# Fitting a minibinder to Legionella YceD

The binder covered a patch of YceD, the large ribosomal RNA subunit accumulation protein of Legionella spiritensis, where an exposed strand edge lay among helices bearing acidic and hydrophobic side chains. Every structure and binding outcome here was computed, and none was measured.

Target sequence: MLVRLRSAPLQTLQHIELELTERIPSYIDSPVNVQCDYRIEQRDDYYLMSLAVSGHLTVVCQRCLHSFPYHYSNHTDIAICASEEKAEKLMTDYDCIVAPNYTISLQDLIADELYLYTPENHPEKDTCDPGTTAYIRIDNAI

Starting binder, 92 residues: GELDRRETITFRRRVELGGRPATVEITAEVSPADFPRARAAIPNLATVLALLAAARALVKASFLSSPVRVRVRIRYDDGSVRLLQLDDFDRR

Computed backbone of the complex, before any changes:
């Protein structure tokens, strides 16, 4: 679904249900069904989208390769602007998308959110079998 | 003050995110005093997912003298760009 920000309803809560079947992270079972609530504000030279996405996922843990259910729920404030220069100023406050034509794909946006915000491993450490890789050791780095 | 000077640790990877080719760049800005520990905490990580997990953990790392802000830039080959900044408030 394309959202054309220059013609979209402003300050109005929109609700849509999406089924995502392609370009989903390989560790998340397809199809992915999500509920999406969004609202768009116009600012001087960018748009701000408040986006809330929720759904029930099945995730394949990348440590032990067993599936687990995950209740995905994420709220993001996203600034959509025409240039990277503007986005770099806004990124201290918001996630940013650079889209010079002010058109975004909700499906692409949510697919990116799945990569960014879905755990790839069991959230609880005690759930995984042995074989966990040690690729993150920040607590023990020195 | 002089403590406002920051060192940069940058990781770049060519990836496909959902079949879309992209360059992912993850940048951590740390104080000069924290740089050796922060750099050592993120060694040769093989995947974007491991890099993102390490970046989130670095934001929360208690061994650093000051909070770390992590920037993520995803530049797709079709010209679209996603930019975000991670910190404790954004992860929760």
């Amino acid at each position: 679904m394309l959202v054309r920000l220059r013609s979209a309803p402003l300050q109005t809560l929109q609700h849509i249900e999406l089924e995502l079947t392609e370009r989903i992270p390989s560790y998340i079972d397809s199809p992915v069904n999500v509920q999406c609530d969004y609202r768009i504000e116009q600012r001087d030279d960018y748009y701000l989208m408040s986006l809330a996405v929720s759904g029930h996922l099945t995730v394949v843990c990348q440590r032990c390769l067993h599936s687990f259910p995950y209740h995905y729920s994420n709220h993001t404030d996203i600034a959509i602007c025409a240039s990277e220069e503007k986005a770099e100023k806004l990124m201290t406050d918001y996630d940013c998308i650079v889209a010079p034509n002010y058109t975004i794909s909700l499906q692409d946006l949510i697919a990116d959110e799945l990569y960014l915000y879905t755990p790839e491993n069991h959230p609880e450490k005690d759930t995984c079998d042995p074989g966990t890789t040690a690729y993150i050791r920040i607590d023990n780095a020195i | 003050g002089e403590l406002d000077r920051r060192e940069t640790i940058t990781f770049r990877r060519r990836v496909e995110l959902g079949g879309r080719p992209a360059t992912v760049e993850i940048t951590a800005e740390v104080s000069p005093a924290d740089f050796p520990r922060a750099r050592a905490a993120i060694p040769n990580l093989a995947t974007v997912l491991a890099l993102l997990a390490a970046a989130r953990a670095l934001v929360k790392a208690s061994f650093l003298s000051s909070p770390v802000r992590v920037r993520v830039r995803i530049r797709y080959d079709d010209g679209s760009v996603r930019l975000l900044q991670l910190d404790d408030f954004d992860r929760r």

The binder's fourth strand paired with target Cys96 and Val98, while its arginines reached toward nearby carboxylates. Each design added binder mutations to the current lead, the best sequence up to that point.

## 1. Ala54Arg and Val81Ala

Helical Ala54 had no lasting target contact. Val81, on the fourth strand, lay against target Glu84 and Val98 and shared a backbone hydrogen bond with Val98.

Computed against the starting binder, the pair was strongly positive for binding and became the current lead. Arg54 made no lasting contact either, while Ala81 kept both interactions with Val98. Binder Leu83 and Arg75 now packed against target Glu84, suggesting that a smaller residue let the surfaces settle together, although three salt bridges were lost.

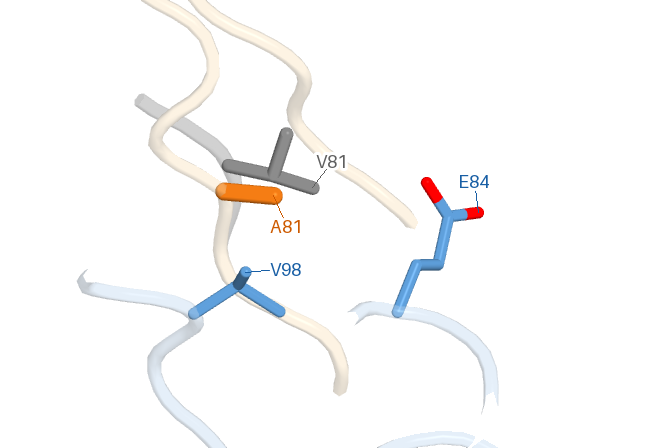
Val81Ala beside target Glu84 and Val98, with the old side chain gray, the new one orange and target residues blue. In every panel, a dashed line is a polar contact in that particular model; the description keeps to bonds found in a majority of the models.

## 2. Gly18Ala, Leu83Phe and Asp88Gln

Loop residue Gly18 hydrogen-bonded through its backbone to target Arg23. Leu83 paired with target Cys96 and rested on Glu84, Ala87, Glu88 and Met91. Binder Asp88 had no regular partner.

The predicted interface was better, and all three mutations were kept. Ala18 packed against target Arg23 and Ala111, Phe83 retained leucine's partners, and Gln88 stayed free. The added methyl and broader ring plausibly covered more surface.

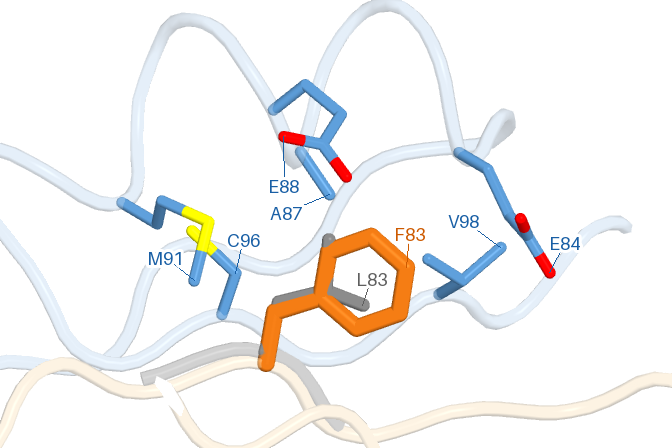
Leu83Phe among target Glu84, Ala87, Glu88 and Met91.

## 3. Val72Ile, Arg75Thr and Arg82Leu

On the third strand, Val72 grazed target Met91 and Arg75 formed a salt bridge with Glu84. Arg82 bridged target Asp95 and Glu113.

This design is worth a look because it impaired predicted binding, leaving the lead unchanged. Ile72 behaved like valine, but Thr75 and Leu82 only brushed the target. Short, neutral side chains could not replace the salt bridges, which probably explained the loss.

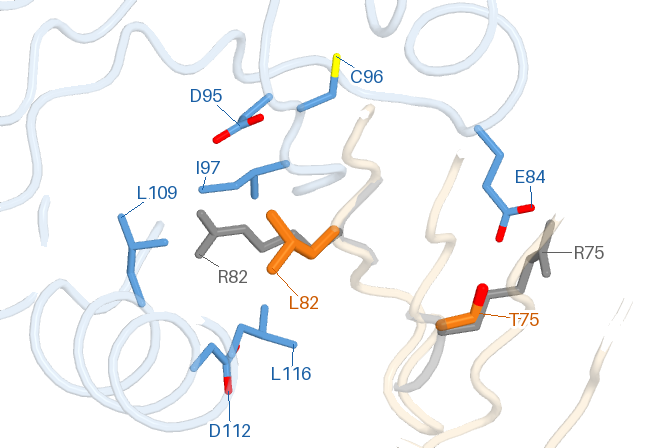
Arg82Leu and Arg75Thr near target Glu84, Asp95 and Ile97.

## 4. Leu17Arg, Val48Leu and Ala81Leu

First-strand Leu17 packed against target Tyr115, which helical Val48 just reached. Ala81 held the strand pairing at Val98.

In the modelled complex, this variant reduced affinity and was dropped. Leu48 gained target Leu116, but Arg17 hardly met Tyr115. Leu81 touched Glu84 and Val98 without the backbone hydrogen bond, so its bulk may have pried the strands apart.

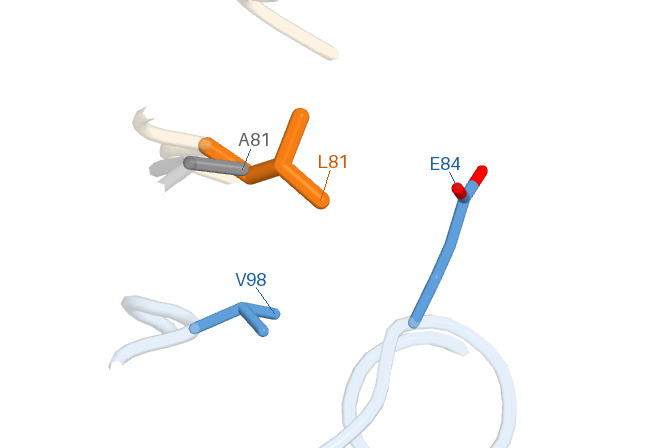
Ala81Leu next to target Glu84 and Val98.

## 5. Gly19Lys, Arg56Leu and Arg73Tyr

Gly19 skimmed target Arg23, and helical Arg56 hydrogen-bonded to the Leu116 backbone. Third-strand Arg73 bridged target Glu88 and lay on Met91.

The computed result was strongly negative for binding, so the lead stood. Tyr73 still touched both partners and hydrogen-bonded to Glu88, but Lys19 and Leu56 made no lasting contact. Leucine's side chain cannot donate a hydrogen bond, making position 56 a plausible culprit.

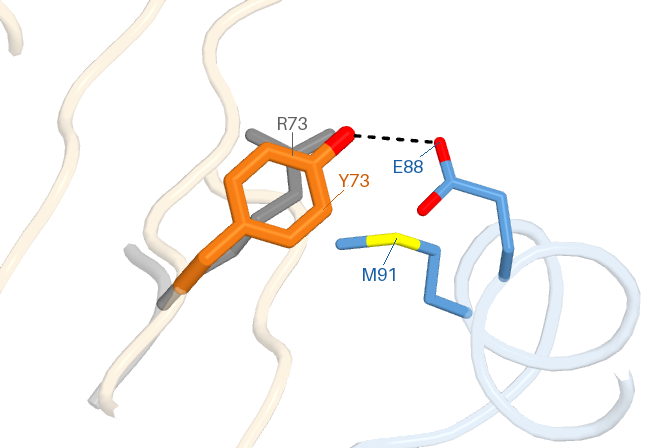
Arg73Tyr with target Glu88 and Met91.

## 6. Ala18Tyr, Arg20Tyr and Ala81Tyr

Ala18 touched target Arg23 and Ala111, second-strand Arg20 bridged Asp108, and Ala81 sat against Val98.

The predicted interface was far worse, and the design was discarded. It had no reliable placement on the target, so new contacts could not be read. Crowding at position 81 was one possible cause.

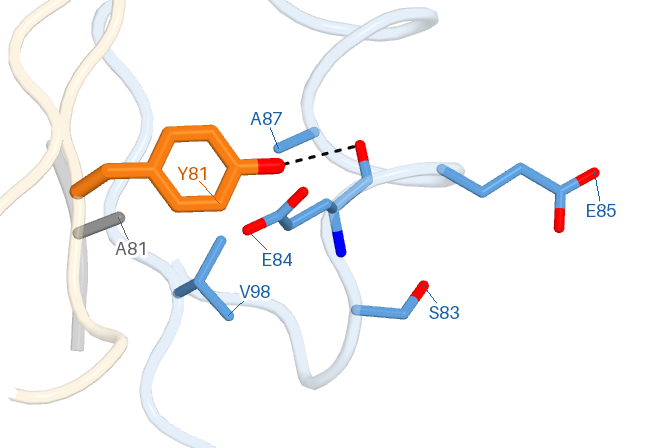
Ala81Tyr near target Glu84, Ala87 and Val98.

## 7. Arg71Tyr, Arg73Met and Ala81Trp

Third-strand Arg71 and Arg73 both lay on target Met91, the former hydrogen-bonding to Thr92 and the latter bridging Glu88. Ala81 paired with Val98.

These mutations sharply impaired predicted binding and were not kept. The binding arrangement became uncertain. Removing two positive charges near an acidic helix and putting tryptophan at the strand junction could each have contributed.

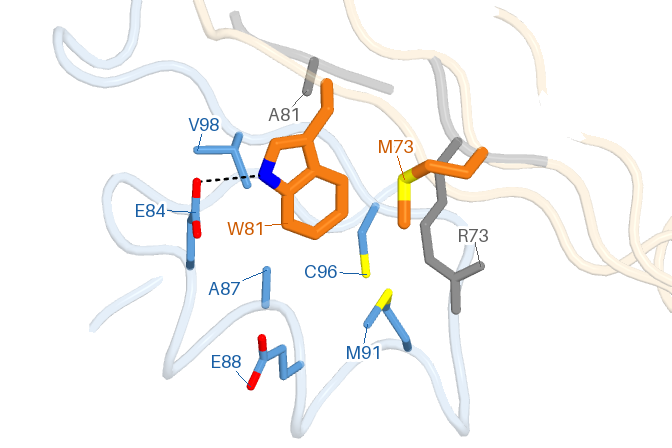
Ala81Trp and Arg73Met near target Glu88, Met91 and Val98.

## 8. Leu52Met, Leu84His and Arg91Trp

Helical Leu52 brushed target Leu116, while fourth-strand Leu84 packed against Asp95 and Leu116. Binder loop residue Arg91 grazed target Asn74.

The variant greatly reduced modelled affinity and was set aside. Met52 packed against Leu116, His84 added a hydrogen bond to target Tyr117, and Trp91 had no lasting partner. The binder shifted, perhaps because polar histidine suited this partly hydrophobic spot poorly.

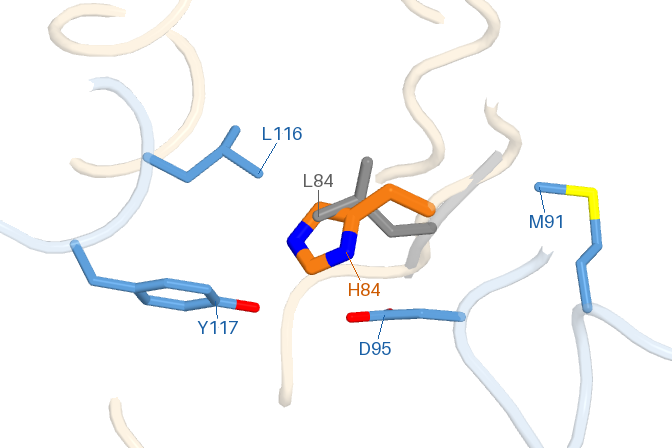
Leu84His among target Asp95, Leu116 and Tyr117.

## 9. Arg56Lys, Ala81Leu and Arg91Tyr

Arg56 bonded to the backbone of target Leu116, Ala81 paired with Val98, and Arg91 lightly touched Asn74.

Computed against the current lead, the set was strongly negative for binding and was rejected. No dependable complex emerged. Leu81 had accompanied a milder loss in design 4, so the shorter lysine or the new tyrosine may have added to the damage.

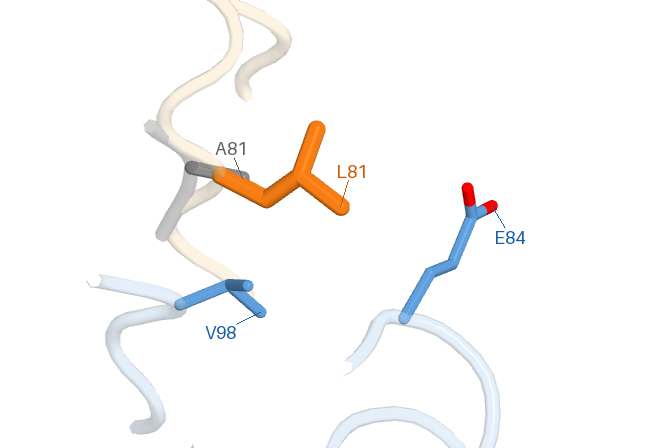
Ala81Leu beside target Glu84 and Val98.

## 10. Arg20Tyr and Arg91Ile

Arg20 formed a salt bridge with target Asp108, and Arg91 only skimmed Asn74.

The predicted interface was much worse, so the lead stayed. Tyr20 packed against target Arg23 without the bridge, Ile91 had no steady partner, and binder Arg71 lost its bond to Thr92. Shedding two positive charges against an acidic target may have mattered.

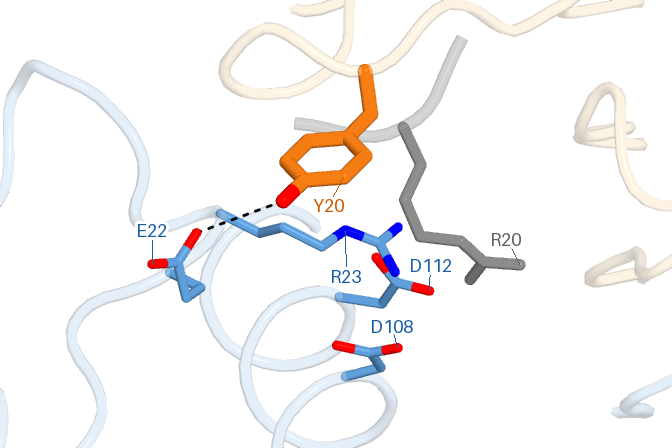
Arg20Tyr near target Arg23, Asp108 and Asp112.

## 11. Ala18Gly, Ala81Val and Phe83Leu

These mutations restored starting residues. Ala18 had touched target Arg23 and Ala111, Ala81 had met Val98, and Phe83 had covered Glu84, Ala87, Glu88 and Met91.

The reversal is informative because it severely impaired predicted binding, and it was not adopted. Gly18 made only a backbone bond, Val81 again pressed on Glu84, and Leu83 missed both glutamates. Since Arg54 and Gln88 remained, the earlier gains probably depended on the three reverted positions as a group.

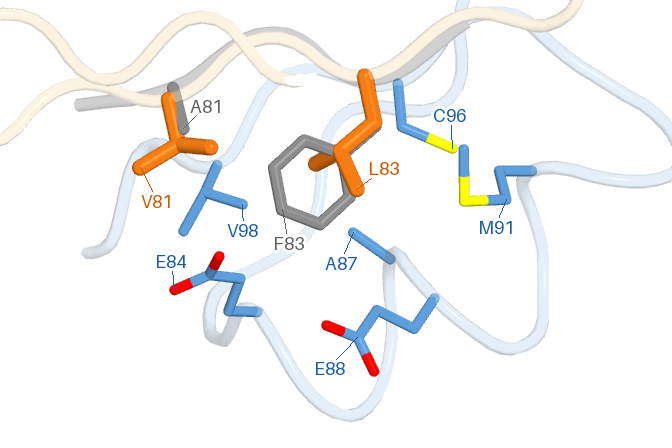
Phe83Leu and Ala81Val near target Glu84, Glu88, Met91 and Val98.

## 12. Arg75Lys, Arg82Tyr and Phe83Ile

Arg75 bridged target Glu84, Arg82 bridged Asp95 and Glu113, and Phe83 spanned the helix from Glu84 to Met91.

Modelled affinity fell steeply, and the lead was retained. Lys75 preserved its bridge. Tyr82 packed widely and hydrogen-bonded to Glu113 but carried no charge, while Ile83 packed against Met91 alone. Lost charge pairing and reduced helix coverage were the likely costs.

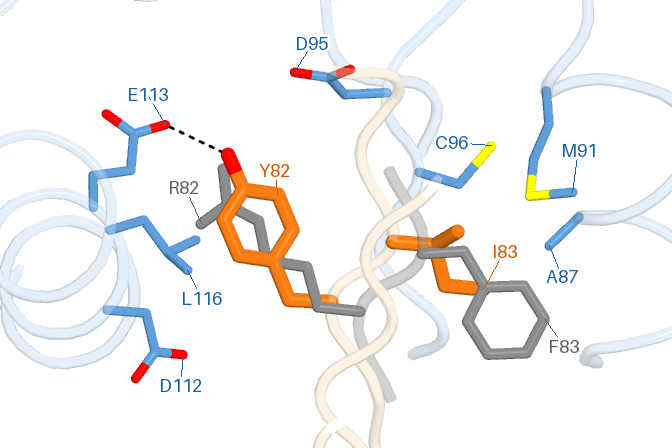
Arg82Tyr and Phe83Ile near target Met91, Asp95 and Glu113.

## 13. Ala18Leu, Leu84Phe and Asp90Glu

Ala18 touched target Arg23 and Ala111, Leu84 rested on Asp95 and Leu116, and loop residue Asp90 brushed Tyr117.

The computed outcome was positive for binding, making this the current lead. Leu18 added packing with target Pro25 and Tyr115 and a backbone bond to Arg23. Phe84 kept the same partners, and Glu90 had none. Fuller hydrophobic contact at position 18 seemed the likeliest benefit, though it was not tested alone.

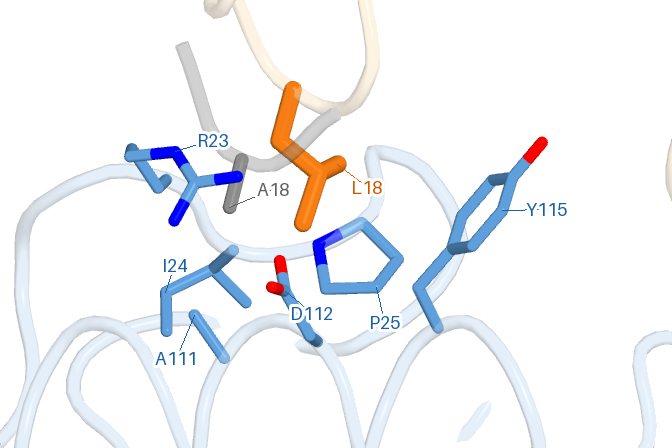
Ala18Leu among target Arg23, Pro25, Ala111 and Tyr115.

## 14. Ala57Pro, Ala81Glu and Phe84Leu

Helical Ala57 had no lasting contact, Ala81 paired with target Val98, and Phe84 covered Asp95 and Leu116.

The predicted interface was far worse, with no trustworthy placement, and the design was dropped. Proline may have disrupted the helix, and Glu81 would have brought bulk and like charge near target Glu84.

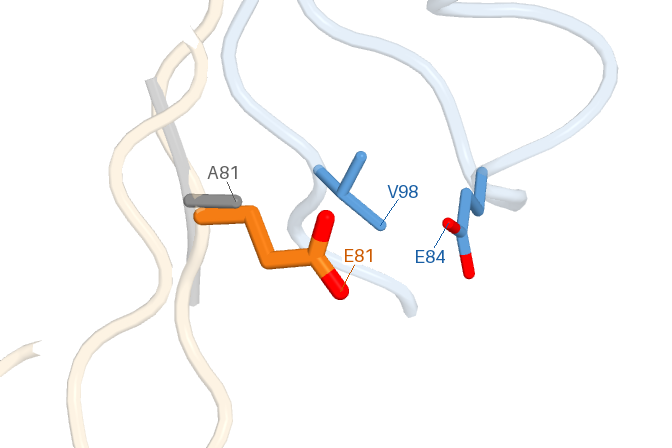
Ala81Glu next to target Glu84 and Val98.

## 15. Leu18Ala, Asn44Arg and Arg71Gln

Leu18 packed against target Arg23, Pro25, Ala111 and Tyr115. Loop residue Asn44 had no steady partner, and Arg71 lay on Met91.

This combination greatly impaired predicted binding and was not kept. Arg44 stayed free and Gln71 still touched Met91, but Ala18 retained only Arg23. That shrinkage supported a role for leucine's reach.

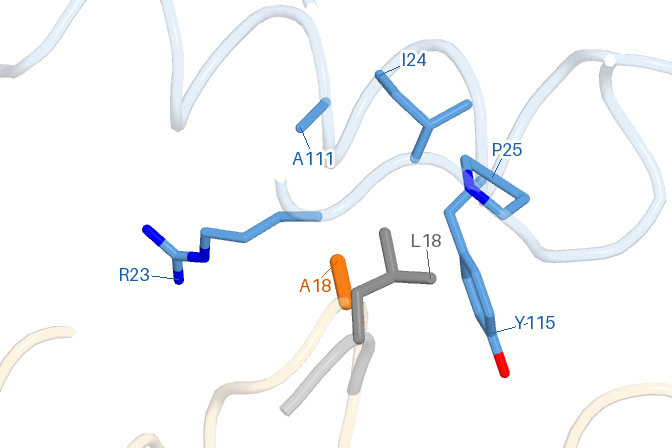
Leu18Ala near target Arg23, Pro25, Ala111 and Tyr115.

## 16. Asn44Arg, Val72Ile and Tyr76Phe

Asn44 lacked a regular partner, Val72 grazed target Met91, and third-strand Tyr76 hydrogen-bonded to Asp112.

The variant markedly reduced modelled affinity, and the lead held. Arg44 and Ile72 contacted little, as before, while Phe76 lost Asp112 and binder Arg56 lost its bond to Leu116. The missing hydroxyl was a plausible cause, although Arg44 and Ile72 each appeared in another unfavorable design.

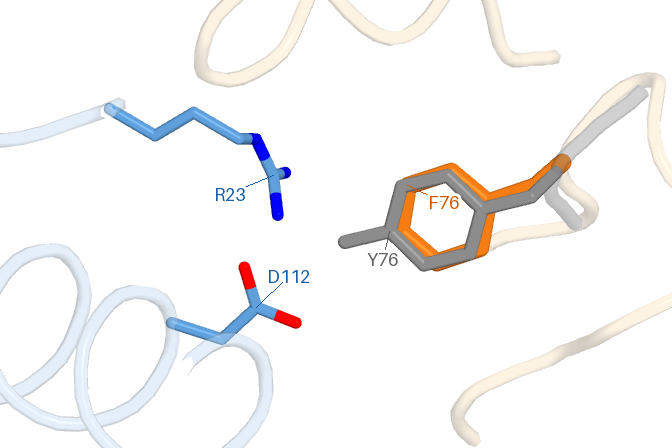
Tyr76Phe near target Arg23 and Asp112.

## What the predictions favor

Design 13 was the best overall, with a confidently modelled interface and predicted binding far better than the start. It carried Gly18Leu, Ala54Arg, Val81Ala, Leu83Phe, Leu84Phe, Asp88Gln and Asp90Glu.

Final binder: GELDRRETITFRRRVELLGRPATVEITAEVSPADFPRARAAIPNLATVLALLARARALVKASFLSSPVRVRVRIRYDDGSARFFQLDQFERR

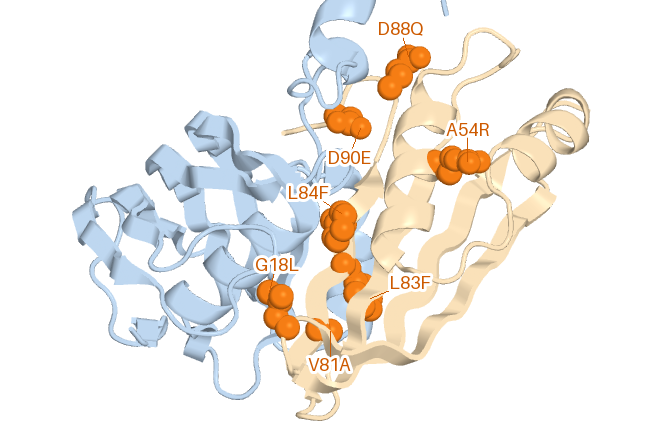
The final complex, with the target pale blue, the binder pale orange and side chains that differ from the start as orange spheres.

Because mutations came in groups, preferences at single positions remain inferences. The predictions favor a binder strand paired with target Cys96 and Val98, with small alanine at 81, phenylalanine at 83 over Ala87 and Met91, and a hydrophobic residue at 84 against Leu116. Leucines at binder 17 and 18 suit the patch around target Tyr115.

Around this core, they favor positive binder residues at 73, 75 and 82 facing target Glu88, Glu84 and Glu113, with Arg56 bonding to the Leu116 backbone and Tyr76 to Asp112. They disfavor anything larger than alanine at 81, trimming the side chains at 18 or 83, and trading interface arginines for neutral residues, even where the replacement packs more widely.